# Reading a Nanobody Interface, One Change at a Time

The surface in question is a mostly helical face of a DUF7674 domain-containing protein from Rhizobium. Greasy patches around Ile51, Ala54, Ile96 and Leu107 sit among acids such as Glu55, Glu92, Glu100 and Asp101, with Arg58 and Arg106 adding positive charge. An acidic loop, Ser42 to Asp45, lies at one edge.

Target sequence: MSKDKTNQSSFEFDRSNMFEPLLEADPSFCGMWESFKRTYESDDDELPNYIALAELARHLVQNLETGNTNRFSAVFDVVERWHLTGDPYVKETATIGLLEDLQNTRLHRNTRPEDFLSWLQPETRIWWVKVQEFWTTGKLIR

The binder is a nanobody, which reaches its target mainly through three loops, CDR1, CDR2 and CDR3. Residues are numbered sequentially along each chain shown.

Starting binder sequence: QVQLVESGGGLVQAGGSLRLSCAASGSISGFLILGWYRQAPGKQRELVAAILFGGRIYYADSVKGRFTLSRDNAKNTVYLQMNSLKPEDTAVYYCNVLLDDPYWGQGTQVTVSS

Folding the sequences together gives this model.
Amino acid sequence: MSKDKTNQSSFEFDRSNMFEPLLEADPSFCGMWESFKRTYESDDDELPNYIALAELARHLVQNLETGNTNRFSAVFDVVERWHLTGDPYVKETATIGLLEDLQNTRLHRNTRPEDFLSWLQPETRIWWVKVQEFWTTGKLIR
Amino acid sequence: QVQLVESGGGLVQAGGSLRLSCAASGSISGFLILGWYRQAPGKQRELVAAILFGGRIYYADSVKGRFTLSRDNAKNTVYLQMNSLKPEDTAVYYCNVLLDDPYWGQGTQVTVSS
């Protein structure tokens, strides 16, 4: 049995399935996800998940702003799993596509990025701090 | 309040080049997405190229290697250099910035003749 591809095939999440558990965790995102697919779907291209994650960040900050946080425990459980068991693409987009956007102070009117901290699980918190360091020092996250 | 004004569209023969410009008025600091979409007649709008908040640049597979997105922060302007144009690139090209809300330009027509 070849072992060369085993690590890649052993990931729980890849580009094609990473949103499935997110939609279960927060069904209120389903409409935006379907609109995203209709808008950006192309026969020639894979879906640009970075764009969907920007929309997710807007969605989560809007819910934070309105106190509509009953799904956050489930959502950030999914985000933790993306960081732990996602393939390299999923891990990168969970940080660069989602955590960076959640720290965008332009999205926050009555809240602050730090208001998310109580929902973050251990691996996600490590990457959250690395993103904070990126904004402070300009160092790329690797 | 952000206004976006595109320029640089036109008619060009296949294999040719165009450079689109999008000048922004007002602050676009903290954008989530800044880039270009296109819509051909009878088709849905599609993403062409975008700069994401952290600086990563995304290109649609259909334009990779042919189109280059760049930005001049001092001029508050984003550019799309389009090389090796094909008839299937014919569309209205829209500048877009996603902040807390989306903002769109009026569009600029690109027509590629064979």

At the start, the binder's Leu32 and Ile33 (CDR1) cover greasy ground, Phe53 (CDR2) lies against Glu100, Asn104 and Trp135, and Arg56 (CDR2) forms a salt bridge with Glu92. Every structure and every change in binding described here is computed by a model that scores predicted interfaces; none is measured. Each mutant is compared with the parent, the best design so far.

## Mutant 1

Q: Hypothetically, would Ser29Glu + Leu32Phe + Ile33Leu + Phe53Leu make this binder worse at binding the target or better?

A: Far worse, by prediction, so the parent stays. In the parent, Ser29's backbone hydrogen-bonds to the target's Arg106, Leu32 touches Arg58, Asp101 and Leu107, Ile33 covers Ile51 and Ala54, and Phe53 rests on Glu100, Asn104 and Trp135. The model finds no reliable placement for the mutant. Three of the changes trade one greasy side chain for another, so greasiness alone is probably not enough, though no single change can be blamed.

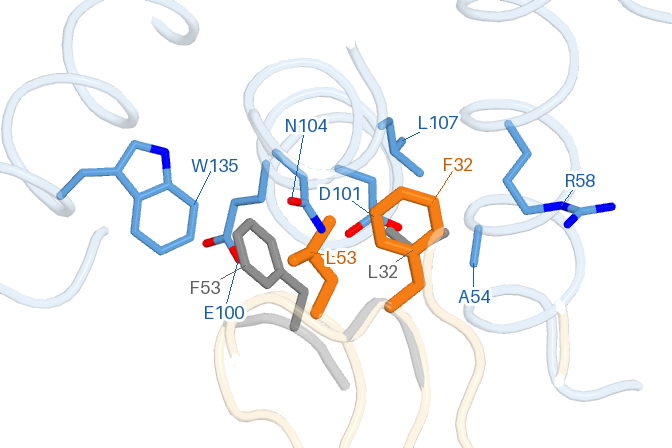
Leu32Phe and Phe53Leu laid onto the parent's pose, with the old side chains gray, the new ones orange and target residues, including Arg58, Asp101, Leu107 and Trp135, blue. Dashes in these pictures mark polar contacts in a single prediction; the description keeps to bonds found in a majority of the models.

## Mutant 2

Q: Is this binder improved by Ser29Asp + Leu32Arg + Gly54Ser + Leu99Ala?

A: It appears not; predicted binding worsens greatly, and the parent is kept. Leu99 (CDR3) lies against the target's Arg106 in the parent, while Gly54 (CDR2) only grazes Glu100 and Phe134. With all four changes, the predicted pose is no longer trustworthy. Arg32 would bring positive charge near the target's Arg58, a plausible handicap, but the changes are not separated.

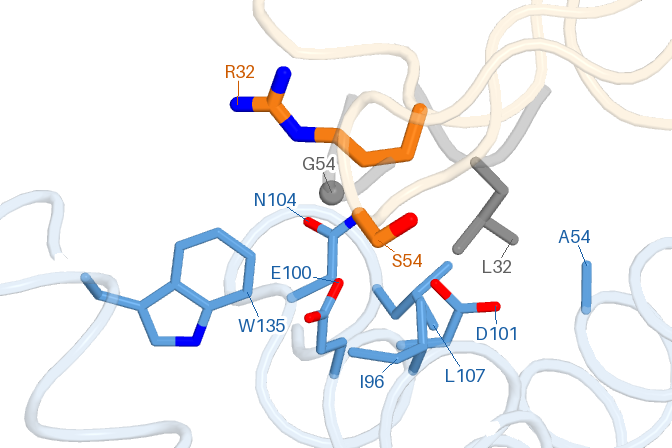
Leu32Arg and Gly54Ser laid onto the parent's pose, near target residues Arg58, Glu100, Asp101 and Leu107.

## Mutant 3

Q: Is binding gained or reduced with Leu52Trp?

A: Reduced, and by a wide margin in the model; the parent stands. Leu52, in CDR2, packs against the target's Tyr50. Once tryptophan replaces it, the model cannot place the binder with confidence. Tryptophan is much larger than leucine, so this pose may lack room for it.

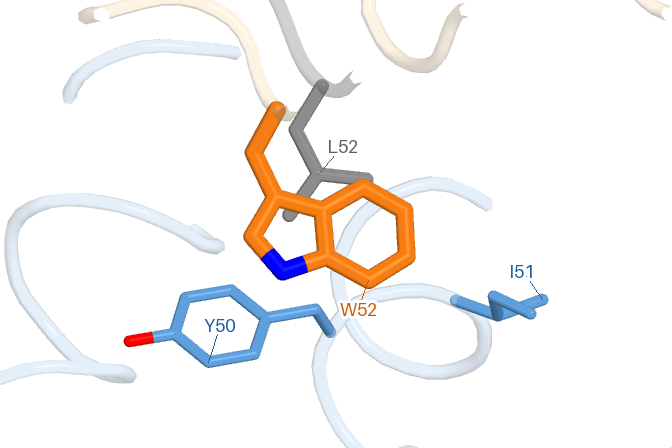
Leu52Trp beside target residues Tyr50 and Ile51.

## Mutant 4

Q: Is this binder a worse binder after Gly30Ser than the parent is?

A: Yes, it is predicted to bind worse, plainly though not drastically, and it is set aside. Gly30, in CDR1, hydrogen-bonds through its backbone to the target's Asn104. The mutant's pose is uncertain, so the fate of that bond is unknown. Serine is small and also has a backbone to offer; the contacts don't explain the loss.

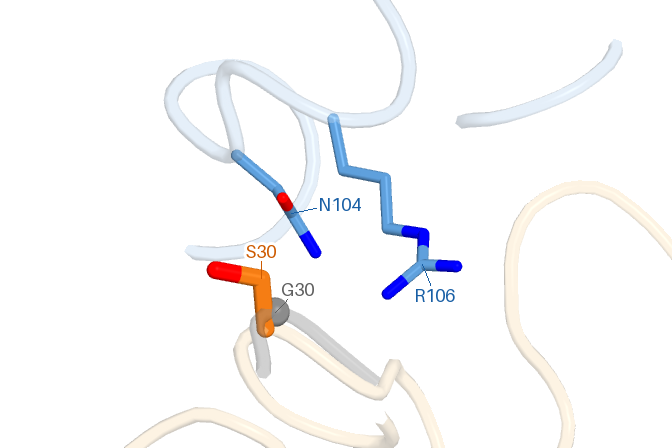
Gly30Ser near target residues Asn104 and Arg106.

## Mutant 5

Q: Can you tell me, please, whether binding to the target gets worse or better with the Ile33Pro variant?

A: Far worse, most likely, according to the model, and the parent remains. Ile33, in CDR1, packs on the target's Ile51 and Ala54. With proline there, no dependable pose emerges. Proline is smaller than isoleucine and its ring stiffens the backbone, so it probably fills the greasy patch poorly or disturbs the loop.

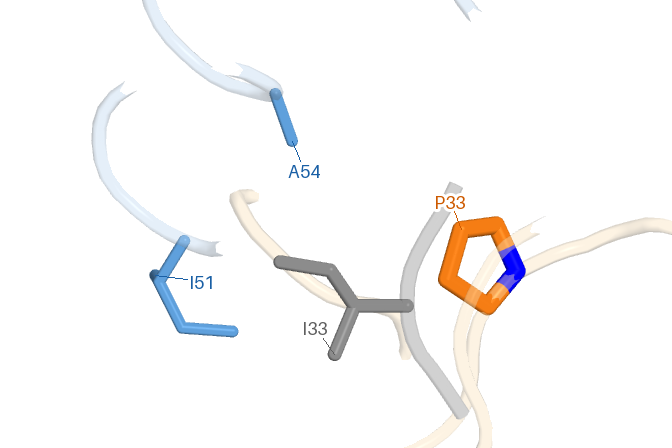
Ile33Pro laid onto the parent's pose, against target residues Ile51 and Ala54.

## Mutant 6

Q: Evaluate the effect of Tyr58Glu on the affinity of the binder for the target.

A: Predicted affinity increases, and this mutant becomes the parent. Tyr58, in CDR2, leans on the target's Pro48; Glu58 packs on Tyr50 instead, despite lying near Glu92, which is also negative. Elsewhere, the binder's Asp101 gains a salt bridge with the target's Arg58, and Gln44's side chain hydrogen-bonds to the backbone of the target's Arg38. Ser27's backbone bond to Arg106 and Tyr37's bond to Tyr40 disappear. The gain may come from these distant shifts, since Glu58's own surroundings look unfavorable in charge.

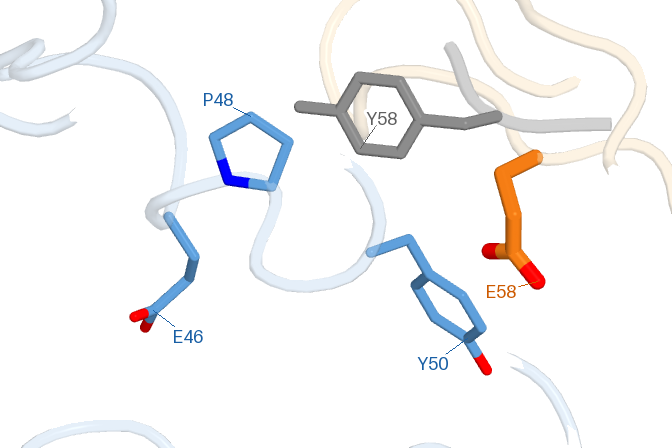
Tyr58Glu with target residues Glu46, Pro48 and Tyr50.

## Mutant 7

Q: Hypothetically, would Pro102Tyr make this binder worse at binding the target or better?

A: Better, the model predicts, so the change is carried forward and the parent now has both Glu58 and Tyr102. Pro102, in CDR3, merely grazes the target's Arg58. Tyr102 both packs on and hydrogen-bonds to Glu55. The binder's Asp101 loses its salt bridge with Arg58, while Asp61 gains a backbone hydrogen bond to the target's Asp45. Tyrosine's polar hydroxyl and broad ring probably let it use a spot where proline does little.

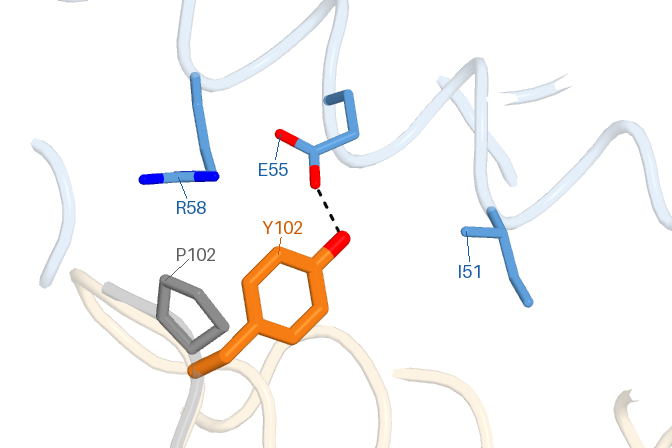
Pro102Tyr near target residues Ile51, Glu55 and Arg58.

## Mutant 8

Q: Is this binder improved by Phe53His?

A: It appears not; predicted binding worsens, and the parent is retained. Phe53, in CDR2, packs on the target's Glu100, Asn104 and Trp135. His53 keeps Glu100 and Trp135 but loses Asn104, and Gln44's bond to the backbone of Arg38 goes too. Histidine's smaller, more polar ring probably covers this patch less well in this pose.

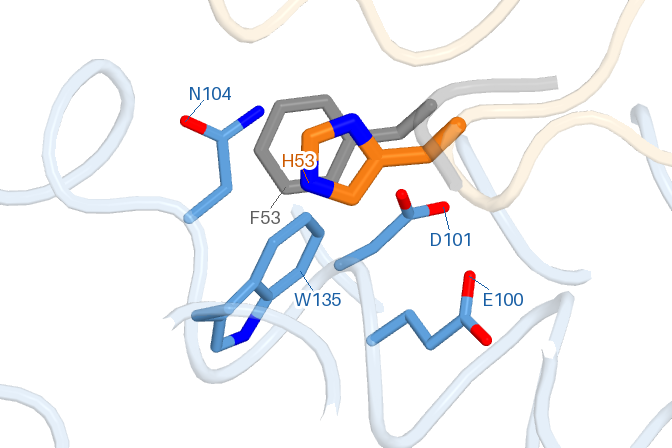
Phe53His beside target residues Glu100, Asp101, Asn104 and Trp135.

## Mutant 9

Q: Is binding gained or reduced with Leu52Trp, now that the parent carries Glu58 and Tyr102?

A: Reduced, again by a large predicted margin; the parent stays. Leu52 still rests on the target's Tyr50, and the tryptophan version still yields no convincing pose. The bulk of tryptophan remains the likeliest problem, and the two changes already carried forward do not relieve it.

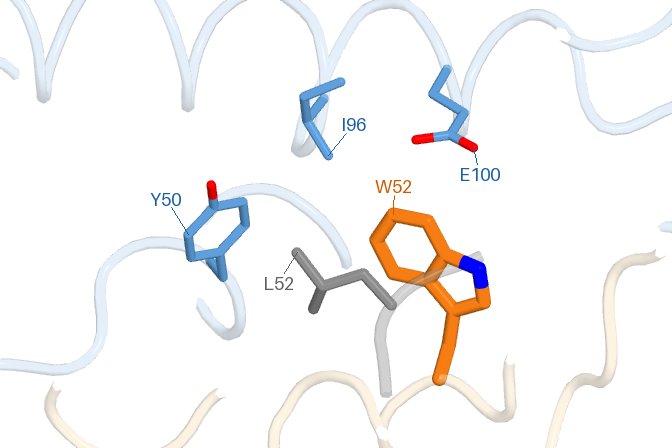
Leu52Trp near target residues Tyr50, Ile96 and Glu100.

## Mutant 10

Q: Is this binder a worse binder after Ile28Asp + Gly30Asn + Arg56Phe + Glu58Tyr than the parent is?

A: Yes, it is predicted to bind far worse, and the parent holds. In the parent, Arg56 pairs with the target's Glu92 and packs on Ile96, Glu58 lies on Tyr50, Gly30's backbone bonds to Asn104, and Ile28 makes only slight contact with Arg106. The mutant's placement is unreliable. Phenylalanine cannot replace arginine's charge opposite Glu92, which may contribute, but the four changes arrive together.

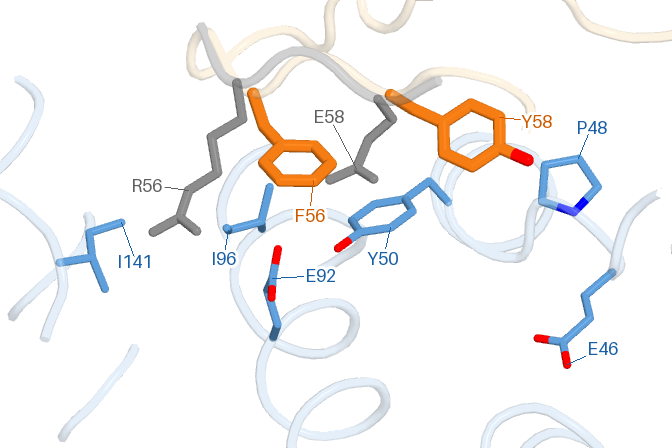
Arg56Phe and Glu58Tyr near target residues Pro48, Tyr50, Glu92 and Ile96.

## Mutant 11

Q: Can you tell me, please, whether binding to the target gets worse or better with the Gly30Arg + Gly54Asp + Arg56Lys + Leu99Tyr variant?

A: Much worse, most likely, in the model's estimate, so nothing is carried forward. The parent's Gly54 now offers a backbone hydrogen bond to the target's Glu100, Arg56 holds Glu92, and Leu99 covers Arg106. None of these can be confirmed in the mutant, whose pose is in doubt. Asp54 would put negative charge near Glu100, a possible cost, while Lys56 at least keeps the positive charge. The group cannot be untangled.

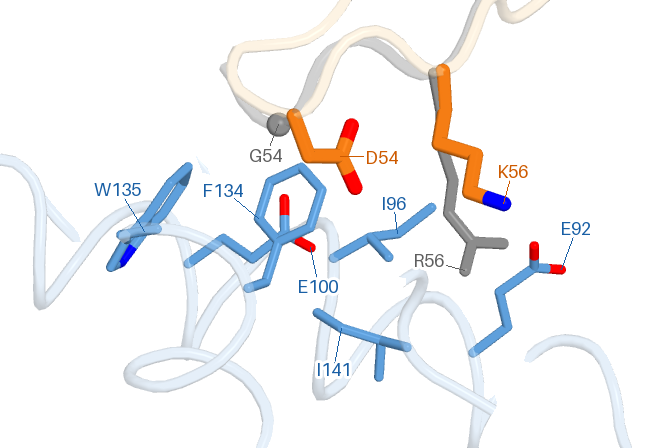
Arg56Lys and Gly54Asp laid onto the parent's pose, near target residues Glu92, Ile96 and Glu100.

## Mutant 12

Q: Evaluate the effect of Ser27Trp + Leu32Asn + Arg56Phe + Tyr102Glu on the affinity of the binder for the target.

A: Predicted affinity decreases sharply; the parent survives. Leu32 now touches the target's Ala54, Arg58, Asp101, Asn104 and Leu107, and Tyr102 engages Glu55, whereas Ser27 hardly meets Arg106. The model offers no firm pose for the mutant. Glu102 would set like charge against Glu55, and Asn32 is more polar than leucine; either may hurt, but neither is tested alone here.

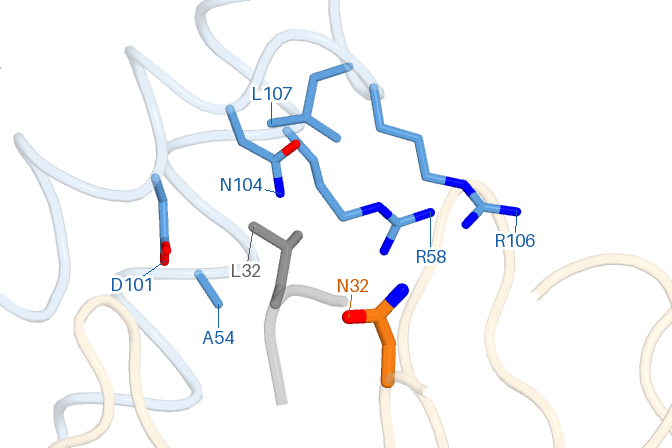
Leu32Asn laid onto the parent's pose, near target residues Ala54, Arg58, Asp101 and Leu107.

## Mutant 13

Q: Hypothetically, would Leu32Ile make this binder worse at binding the target or better?

A: Far worse, by prediction, and the parent is unchanged. Ile32 keeps contact with the target's Ala54 and Leu107 but loses Arg58, Asp101 and Asn104. Isoleucine is as greasy as leucine and about the same size, so the shape of the side chain probably matters at this CDR1 position.

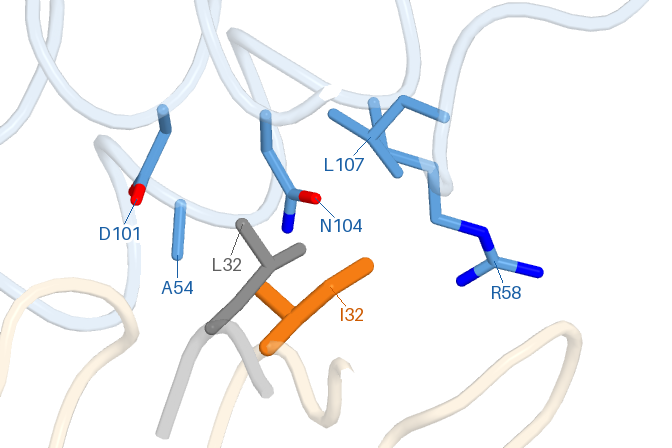
Leu32Ile among target residues Ala54, Arg58, Asp101, Asn104 and Leu107.

## Mutant 14

Q: Is this binder improved by Glu58Tyr?

A: It appears not; predicted binding worsens, and Glu58 stays in the parent. Glu58 packs on the target's Tyr50, while the returning Tyr58 only brushes Pro48. Hydrogen bonds from the binder's Asp61 and Ser62 to the target's Asp45 also vanish. Losing those polar links probably costs more than the tyrosine ring returns.

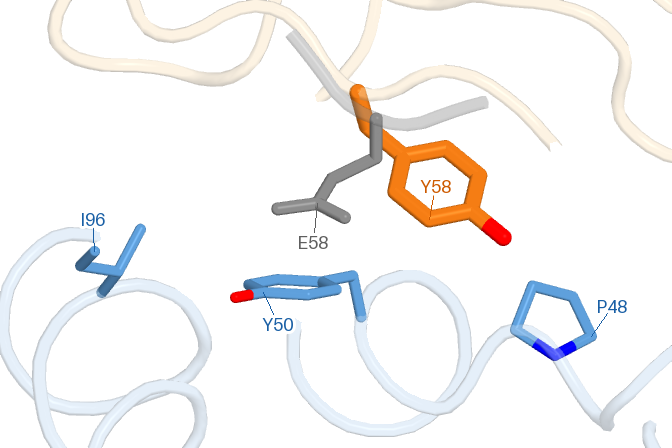
Glu58Tyr near target residues Pro48, Tyr50 and Ile96.

## Mutant 15

Q: Is binding gained or reduced with Leu32Ala + Ile33Leu + Leu52Phe + Leu98Asp?

A: Reduced, heavily so in the prediction; the parent continues. Leu32 has its broad set of contacts, Ile33 covers the target's Tyr50, Ile51 and Ala54, Leu52 meets Tyr50, and Leu98 (CDR3) lies on Arg58. No trustworthy pose replaces them. Alanine is much smaller than leucine and would probably leave space at position 32, but the share of each change is unknown.

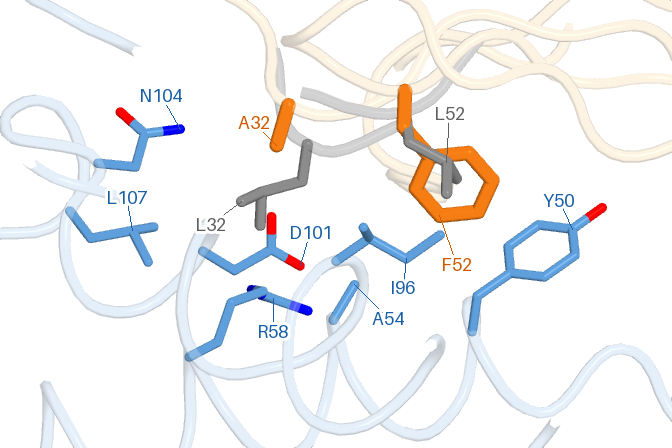
Leu32Ala and Leu52Phe laid onto the parent's pose, near target residues Tyr50, Ala54, Arg58 and Leu107.

## Mutant 16

Q: Is this binder a worse binder after Ser29Trp + Ile33Met + Leu98Tyr + Asp100Glu than the parent is?

A: Yes, it is predicted to bind far worse, so the parent is kept. Yet several contacts look richer: Tyr98 adds Ala54 and a hydrogen bond to Glu55 on the target, and Glu100 gains a salt bridge with Arg106 while keeping its backbone bond to Arg58. Trp29 keeps Ser29's backbone bond to Arg106. Met33, however, holds only Ile51, having lost Tyr50 and Ala54. That loss may matter, but the contacts don't account for so large a drop.

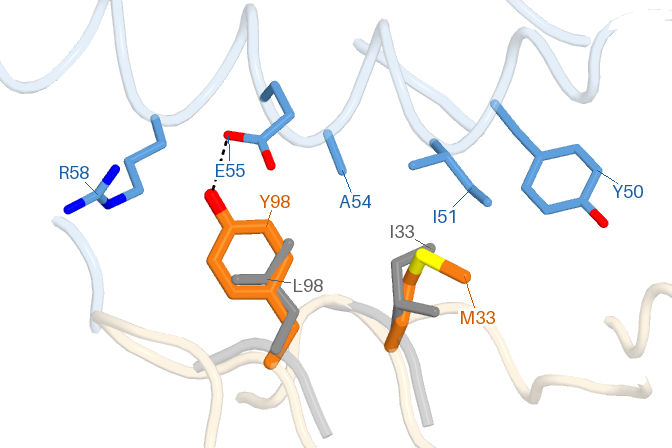
Leu98Tyr and Ile33Met near target residues Tyr50, Ile51, Ala54, Glu55 and Arg58.

## Mutant 17

Q: Can you tell me, please, whether binding to the target gets worse or better with the Gly30Ser + Leu52Trp + Phe53His + Glu58Phe variant?

A: Far better, most likely, in the model's view, and this mutant becomes the parent. The binder shifts on the target. Trp52 now covers Tyr50, Ile96 and Gly97; His53 packs on Ile96, Glu100 and Asp101 and hydrogen-bonds to Asp101; Phe58 packs on Tyr40, Ser42 and Pro48; and Ser30 keeps the backbone bond to Asn104. Ser29's backbone bond to Arg106 is lost. The first three changes each fail alone in earlier parents, so the new pose probably makes room for them together. No one change earns the credit.

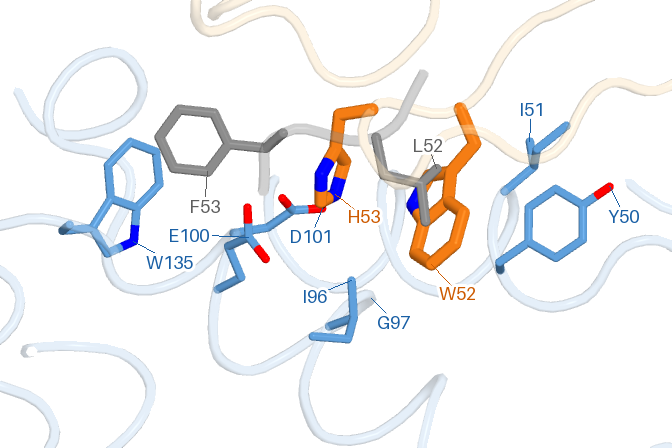
Phe53His and Leu52Trp near target residues Tyr50, Ile96, Gly97, Glu100 and Asp101.

The last mutant is the overall best, predicted to bind far better than the starting binder, from which it differs by Gly30Ser, Leu52Trp, Phe53His, Tyr58Phe and Pro102Tyr.

Final binder sequence: QVQLVESGGGLVQAGGSLRLSCAASGSISSFLILGWYRQAPGKQRELVAAIWHGGRIFYADSVKGRFTLSRDNAKNTVYLQMNSLKPEDTAVYYCNVLLDDYYWGQGTQVTVSS

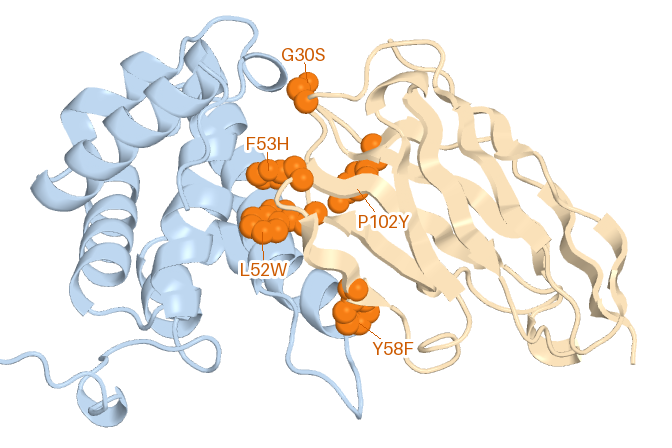
The whole final complex, with the target pale blue, the binder pale orange and the side chains that differ from the start shown as orange spheres.

## What this target wants from a binder

The predictions favor a greasy CDR1 core. Leucine at position 32 is the firmest lesson: even isoleucine alone is far worse. Isoleucine at 33 suits the patch around Ile51 and Ala54; proline alone fails there, while leucine and methionine fail only in groups.

In CDR2, the predictions favor large aromatic Trp52 with His53 and Phe58, but only as a set that includes Ser30. Trp52 alone fails twice. Position 58 depends on context: glutamate beats tyrosine in two parents, yet phenylalanine serves in the final pose. Arg56 is worth keeping for its salt bridge with the target's Glu92, though its replacements are tested only in company.

In CDR3, Tyr102 is a clear predicted gain on its own, reaching Glu55 with both ring and hydroxyl. Leu98 and Leu99 cover Arg58 and Arg106, and every group that alters them does worse, without proving that they are the cause.

What to avoid, on these predictions, is reshaping the greasy CDR1 core or inserting bulk without compatible neighbors. New acids near the target's own acids are a reasonable worry, but Glu58 shows that this is no fixed rule.